# Editing an antibody Fv against a fungal dynein light chain

The target is the dynein light chain of *Trichoderma asperellum*: MADRPADAVNVREKLEAQIKSADMTEDMQQECIEVAQEAMSKFTIEKDIAQHIKRTMDERKGPTWHCIVGRNFGSFVTHETKHFIYFYLGHCAILLFKTQ

The starting antibody Fv, made of a VH and a VL domain, is: VH: QVQLTESGPGLVAPSQSLSITCTVSGFSQTKLLDHWVRQPPGKGLEWLVVIQYDGNAAYNSALKSRLSISKDNSKSQVFLKMNSLQTDDTAMYYCARSLAMEYWGQGTTLTVSS VL: DIELTQSPATLSVTPGDSVSLSCRASQSVDDSLHWYQQKSHESPRLLIKYADELESGIPSRFSGSGSGTDFTLSINSVETEDFGMYFCQQSYTAPSTFGGGTKLEIK

Predicted complex (target, then binder):
């Protein structure tokens, strides 16, 4: 049962998201993941990744979005209903949510 | 060449409604916010409303009951409606694009007078 | 709503002077504070976004600083074309708000 070669599993599979928790529509989850994938393709510093994600979401969906990027952190936040996602992308944990 | 162009009625009687259109062209990125901002003669800027690409909107708290915004993405047009006009609604009305308002139209004057 | 207070209301200067304009927010807006210039009979023009990021095409004599509640627009060596109104605006939360403006005028 040979499967696809590694190159058929491109950059997208290396950055495939593992959703850990979400209160968000599936369409918006996918948009958040795509924005994060773009940010990680452009930036390597966690602060810059988080800034790009937050600013992109503010520009598309309006303020106020918040984003945390790191490897290992606890969190406890209040968020607008249907506007919360926590996911891994590679080795980065990404917390993304909207207030107000 | 990016452009925003407002068009509106110019002169309207009190108690009537304003309808103005912003036509947007020349943008490669289309998932941007569109704002309406007004400026009464000799006064500062007052933010009115913003609309997202998907049609969600947020309104100035004091004017919310009189404002509505919509858009037609296929025509790159944004529409502002304001009901129950009064003389103090006389102002220049601008549309602007992006969260930080990087792009502004030239504005359209609304005069509310008997 | 977040109130933005600009000071001074009017600033009279001679070309070549360096000036600072203040914007103070009623609560933190992080770095989501933007500066606009408006000359007579013109639309506003974005100068600085996100507190300190100079917009493309804006002369380097303009700079911004601050975060949270206290923000400053600085003009190093004012030129005659710089006279006009200056507004700050927050995009941190809806509804967005503008400051009342600072008029920069020739002395």

Residues are numbered sequentially along each chain, not by an antibody scheme. The site centers on a charged helical stretch of the target containing Arg55, Asp58, Glu59, Arg60 and Lys61. It continues through a loop at Gly62 and Pro63 into a strand bearing Thr64 and His66, with the target's Glu31 and Gln100 nearby.

In the starting design, VH covers the end of the helix and the loop. VL meets target Arg55 with Asp31, Tyr50 and Glu53, and its CDR-L3 reaches target Thr64 and Gln100. All structures and outcomes here are computed predictions, and no binding has been measured.

## VH Leu33Phe and VL Tyr92Ala

The variant combining VH Leu33Phe and VL Tyr92Ala underperforms the starting design in silico. Originally, VH Leu33 in CDR-H1 rests against target Glu59 and Gly62, while VL Tyr92 makes a backbone hydrogen bond to target Thr64.

The variant cannot be placed reliably on the target, so its contacts are unknown. A rigid phenyl ring may be too bulky where leucine fits, but either edit could be responsible. Neither is kept.

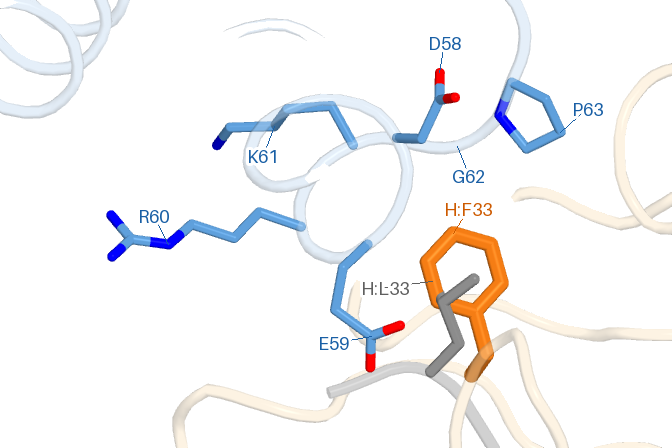
VH Leu33Phe is shown beside target Asp58 through Pro63, with the old side chain in gray, the new one in orange and the target residues in blue. The close-ups each come from a single predicted structure, whose polar contacts are dashed; the description keeps to bonds found in a majority of the models.

## VH Leu99Ile

With VH Leu99Ile, computed binding goes up. The leucine, in CDR-H3, lies against target Asp58, Glu59 and Pro63. Isoleucine keeps the first two contacts and adds a backbone hydrogen bond to Glu59, and VH Leu33 gains one to the same residue.

Isoleucine is as large as leucine but branches closer to the backbone, which may settle the loops into better hydrogen-bonding positions. This variant becomes the best design so far.

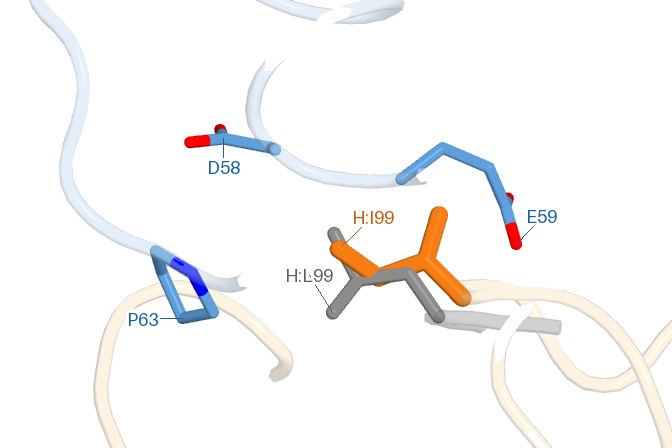
VH Leu99Ile is shown with target Asp58, Glu59 and Pro63.

## VL Tyr92Asp

VL Tyr92Asp leaves computed binding about unchanged. In the best design so far, the tyrosine both leans on target Thr64 and forms a backbone hydrogen bond to it. Aspartate gives up the packing but retains the bond.

A backbone bond needs no particular side chain, which probably explains the tolerance. The edit is not carried forward.

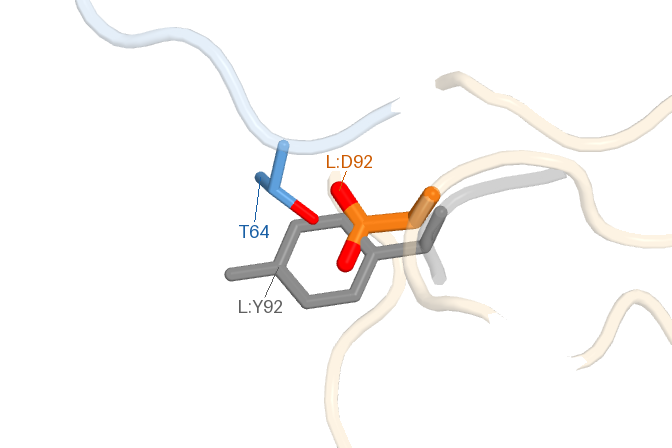
VL Tyr92Asp is shown next to target Thr64.

## VH Gln52Ser and VL Ala94Ser

Together, VH Gln52Ser and VL Ala94Ser are strongly favored by the calculation. VH Gln52, in CDR-H2, touches target Lys61 and hydrogen-bonds to its backbone. Serine stays in contact but loses that bond. The gains appear nearby: VH Tyr53 hydrogen-bonds to target Glu31, VH Asp54 forms a salt bridge with target Lys61, and VH Leu33 settles against target Gly62.

Meanwhile, VH Leu33 loses its backbone bond to target Glu59, and VL Tyr92 its packing against target Thr64. VL residue 94 only grazes target Pro63, and as serine also Gln100.

Plausibly, the shorter side chain at VH 52 lets its neighbors approach the target, although neither edit is tested alone. Both enter the best design so far.

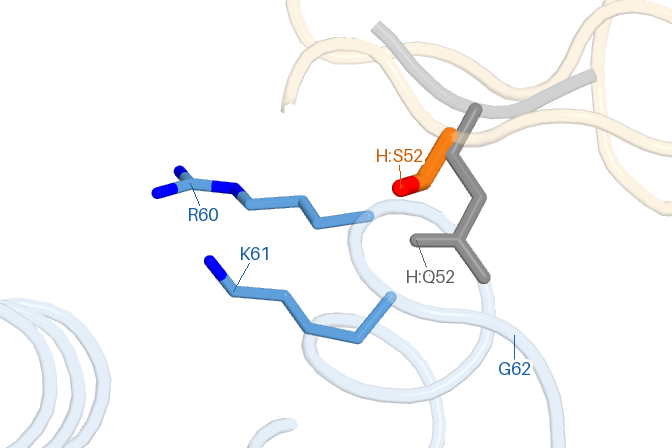
VH Gln52Ser is shown with target Arg60, Lys61 and Gly62.

## VH Lys31Asp and VH Leu33Val

Computed binding goes down sharply with VH Lys31Asp and VH Leu33Val. VH Lys31 lies against target Arg60, two positive charges close together, so aspartate looks attractive on paper. Valine, however, shortens the side chain that meets target Glu59 and Gly62.

The prediction yields no dependable complex. Lost packing might outweigh any benefit from the charge reversal, or the aspartate might itself be harmful. Both edits are dropped.

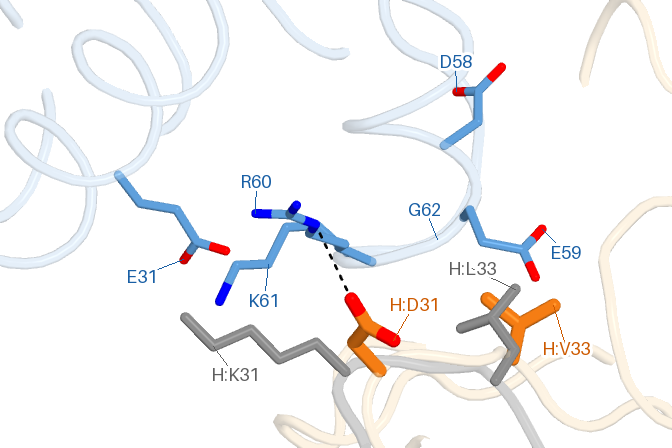
VH Lys31Asp and VH Leu33Val are shown with target Glu31 and Asp58 through Gly62.

## VH Lys31Trp and VH Leu33Asp

Pairing VH Lys31Trp with VH Leu33Asp underperforms by a wide margin in silico. Tryptophan removes the positive charge beside target Arg60 but adds considerable bulk. Aspartate puts a negative charge where leucine touches target Glu59.

Repulsion between the acids is a reasonable suspicion, though the binding geometry is too uncertain to confirm it. The best design so far stands.

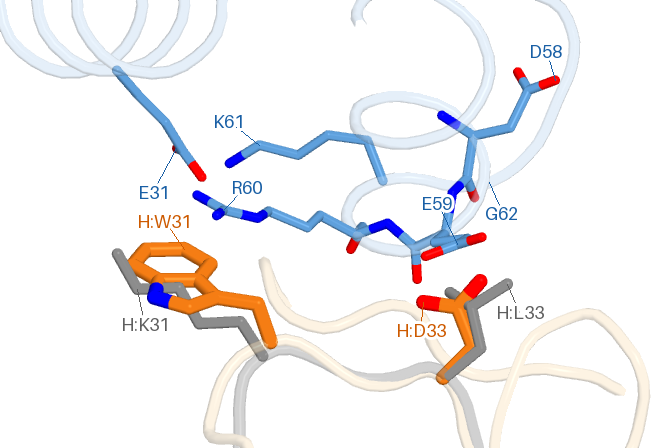
VH Lys31Trp and VH Leu33Asp are overlaid on the earlier design's pose, with target Glu31 and Asp58 through Gly62.

## VH Asp54His and VL Tyr50Arg

The calculation strongly disfavors VH Asp54His with VL Tyr50Arg. Histidine still touches and hydrogen-bonds to target Lys61, but the salt bridge is gone. Neighboring VH Tyr53 loses its hydrogen bonds to target Glu31 and Lys61 and its contact with Arg60.

In CDR-L2, arginine lies against target Arg55 as tyrosine does, but brings a like charge. Both edits appear to worsen the charge match, and neither is retained.

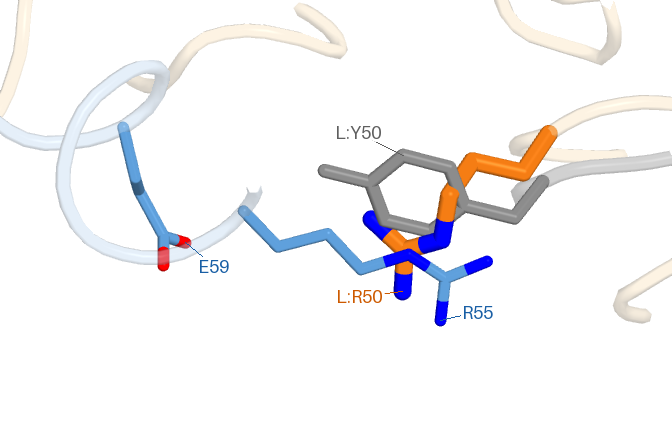
VL Tyr50Arg is shown with target Arg55 and Glu59.

## VH Ser98Gly and VH Ile99Tyr

VH Ser98Gly and VH Ile99Tyr send computed binding far down. VH residue 98 has no lasting target contact in either form. Tyrosine keeps isoleucine's contacts with target Asp58 and Glu59 and adds Pro63. VH Lys31 even gains a salt bridge to target Glu31, and VL Tyr50 a hydrogen bond to target Glu59.

These contacts do not explain the result. Glycine may loosen CDR-H3, or the large ring may strain its fit. The pair is set aside.

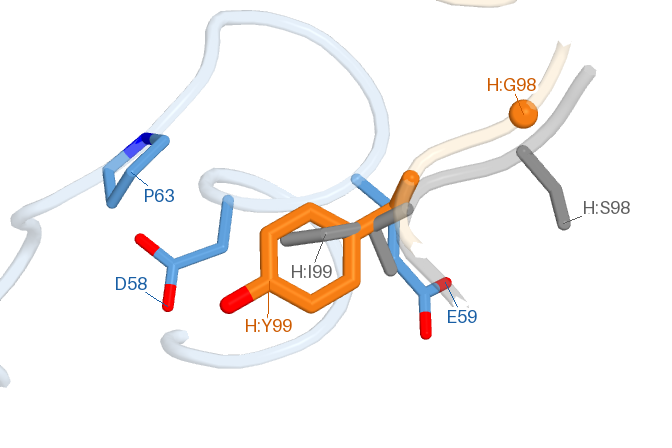
VH Ser98Gly and VH Ile99Tyr are shown with target Asp58, Glu59 and Pro63.

## VH Asp54Glu and VL Asp31His

The variant with VH Asp54Glu and VL Asp31His greatly underperforms in silico. Glutamate preserves the salt bridge to target Lys61, but the longer side chain brings its charge near target Glu31. VH Tyr53 again loses its hold on target Glu31, Arg60 and Lys61. In CDR-L1, histidine forfeits the salt bridge to target Arg55 and makes no stable contact instead.

Both replacements of VH Asp54 coincide with the same losses at VH Tyr53, suggesting that aspartate's length and charge help position the loop. The lost VL bridge may matter as much. Both aspartates stay.

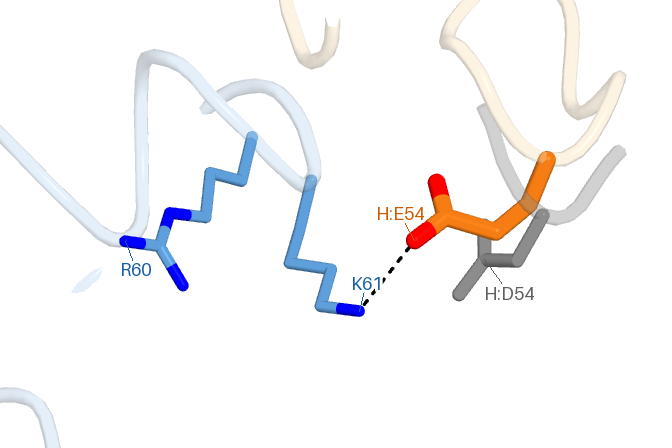
VH Asp54Glu is shown with target Arg60 and Lys61.

## VL Tyr50Gln

On its own, VL Tyr50Gln is disfavored by the calculation. Tyrosine packs against target Arg55, whereas glutamine hardly reaches it.

An aromatic ring offers arginine a broad, electron-rich surface, which a flexible amide probably cannot replace. The tyrosine is retained.

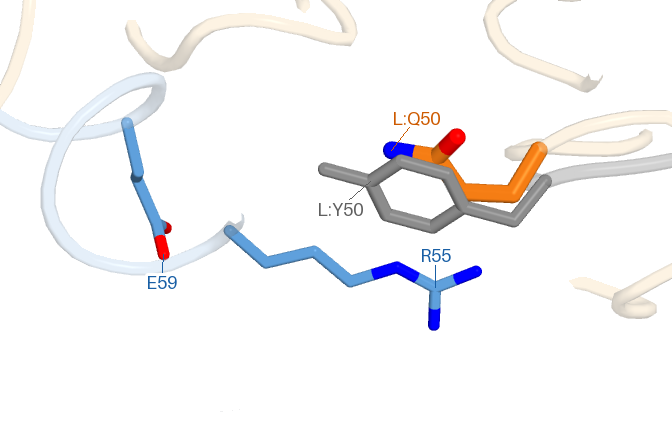
VL Tyr50Gln is shown with target Arg55 and Glu59.

## VH Leu32Pro and VH Leu33Pro

With VH Leu32Pro and VH Leu33Pro, computed binding falls steeply. Before the edits, VH Leu32 brushes target Glu59, and VH Leu33 sits against target Glu59 and Gly62. Afterward, no trustworthy arrangement emerges.

Proline restricts the backbone and lacks an amide hydrogen, so two in a row may distort CDR-H1. The leucines remain.

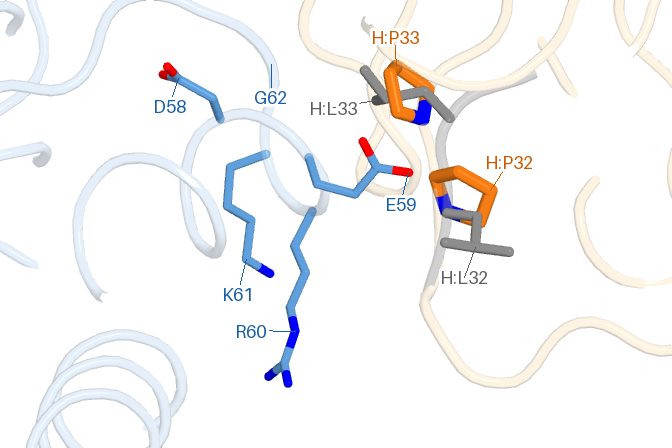
VH Leu32Pro and VH Leu33Pro are shown with target Asp58 through Gly62.

## VH Lys31Gln and VH Leu33Phe

VH Lys31Gln plus VH Leu33Phe is heavily disfavored by the calculation. Glutamine removes the charge next to target Arg60, and phenylalanine enlarges the side chain facing target Glu59 and Gly62. The variant's position on the target is unresolved, and it is discarded.

Every variant replacing VH Leu33 shares this uncertainty. That points to a preference for leucine, although a second edit is always present.

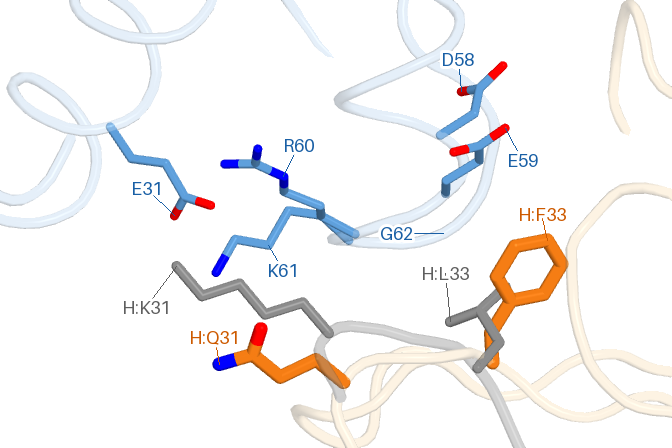
VH Lys31Gln and VH Leu33Phe are shown with target Glu31 and Asp58 through Gly62.

## VL Tyr92Trp and VL Pro95Ile

The variant carrying VL Tyr92Trp and VL Pro95Ile outperforms the best design so far in silico. Tryptophan preserves the backbone hydrogen bond to target Thr64 and adds packing against Thr64 and His66. VH Leu33 also regains its backbone bond to target Glu59.

The larger ring probably helps by covering more of the strand. VL residue 95 makes no persistent target contact before or after, but removing proline could reshape CDR-L3, so the credit cannot be divided. Both edits are carried forward.

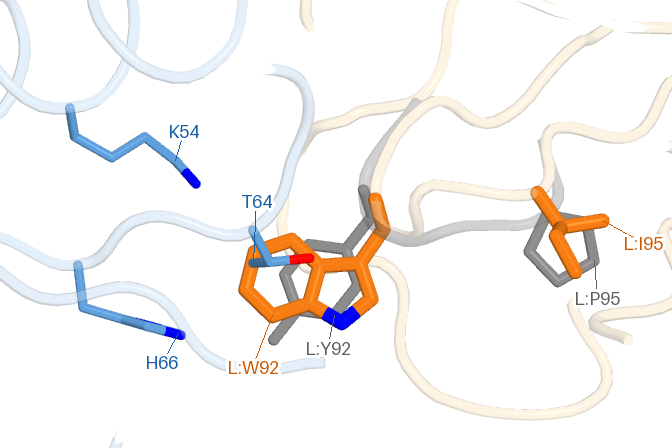
VL Tyr92Trp and VL Pro95Ile are shown with target Lys54, Thr64 and His66.

## VH Ile99Asp

VH Ile99Asp brings a large drop in computed binding. In the best design so far, isoleucine nestles against target Asp58, Glu59 and Pro63. Aspartate loses all this packing and keeps only the backbone hydrogen bond to Glu59.

The position seems to need a nonpolar surface, and a negative charge beside two target acids likely adds a penalty. Isoleucine stays.

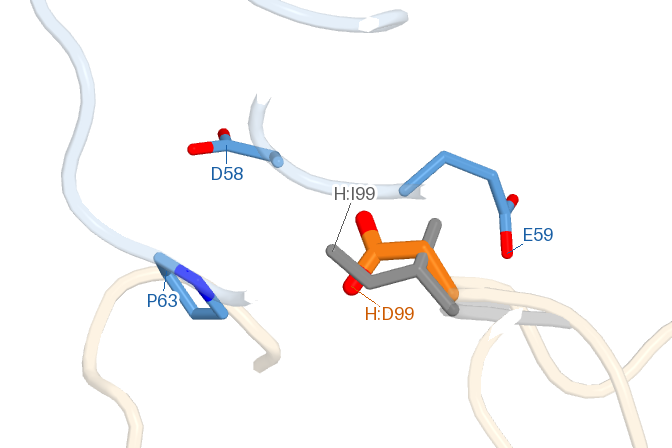
VH Ile99Asp is shown with target Asp58, Glu59 and Pro63.

## VL Ser91Pro and VL Ser94Lys

Combining VL Ser91Pro with VL Ser94Lys underperforms in silico. Both positions skim target Pro63 before and after, and lysine adds only glancing contacts with target Thr64 and Gln100. VL Trp92, which lies between them, loses its packing against target Thr64 and His66.

One or both edits may shift the loop enough to displace the ring. Neither is adopted.

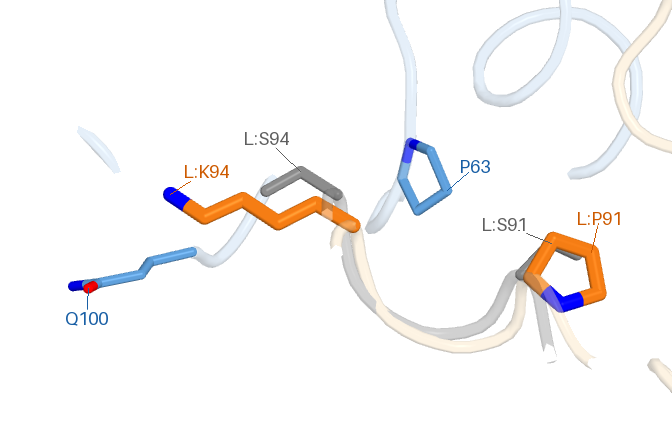
VL Ser91Pro and VL Ser94Lys are shown with target Pro63 and Gln100.

## The resulting design

The best design overall carries VH Gln52Ser and Leu99Ile together with VL Tyr92Trp, Ala94Ser and Pro95Ile. It far outperforms the starting design in silico, and its interface is predicted with confidence.

Its sequence is: VH: QVQLTESGPGLVAPSQSLSITCTVSGFSQTKLLDHWVRQPPGKGLEWLVVISYDGNAAYNSALKSRLSISKDNSKSQVFLKMNSLQTDDTAMYYCARSIAMEYWGQGTTLTVSS VL: DIELTQSPATLSVTPGDSVSLSCRASQSVDDSLHWYQQKSHESPRLLIKYADELESGIPSRFSGSGSGTDFTLSINSVETEDFGMYFCQQSWTSISTFGGGTKLEIK

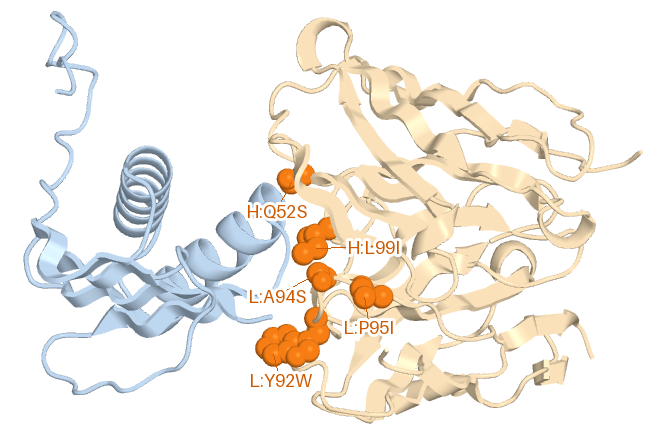
The whole complex is shown with the target in pale blue, the binder in pale orange and the side chains that differ from the start as orange spheres.

## What this target wants from a binder

At the center, the predictions favor medium-sized aliphatic side chains, despite the target's charges. VH Leu33 and VH Ile99 both pack against target Glu59 and hydrogen-bond to it through the backbone.

Around them, the predictions favor complementary charges supported by aromatic rings. Target Arg55 pairs with VL Asp31 and VL Glu53 and rests on VL Tyr50. Target Lys61 pairs with the short acid VH Asp54, beside VH Tyr53 and a small serine at VH 52. VL 92 tolerates aspartate, but the favored design has tryptophan there, covering target Thr64 and His66.

The calculations argue against an acid at VH 99 and against losing the ring at VL 50. Less directly, because the evidence comes from paired edits, they discourage replacing VH Leu33, VH Asp54 or VL Asp31, and introducing proline into CDR-H1 or CDR-L3.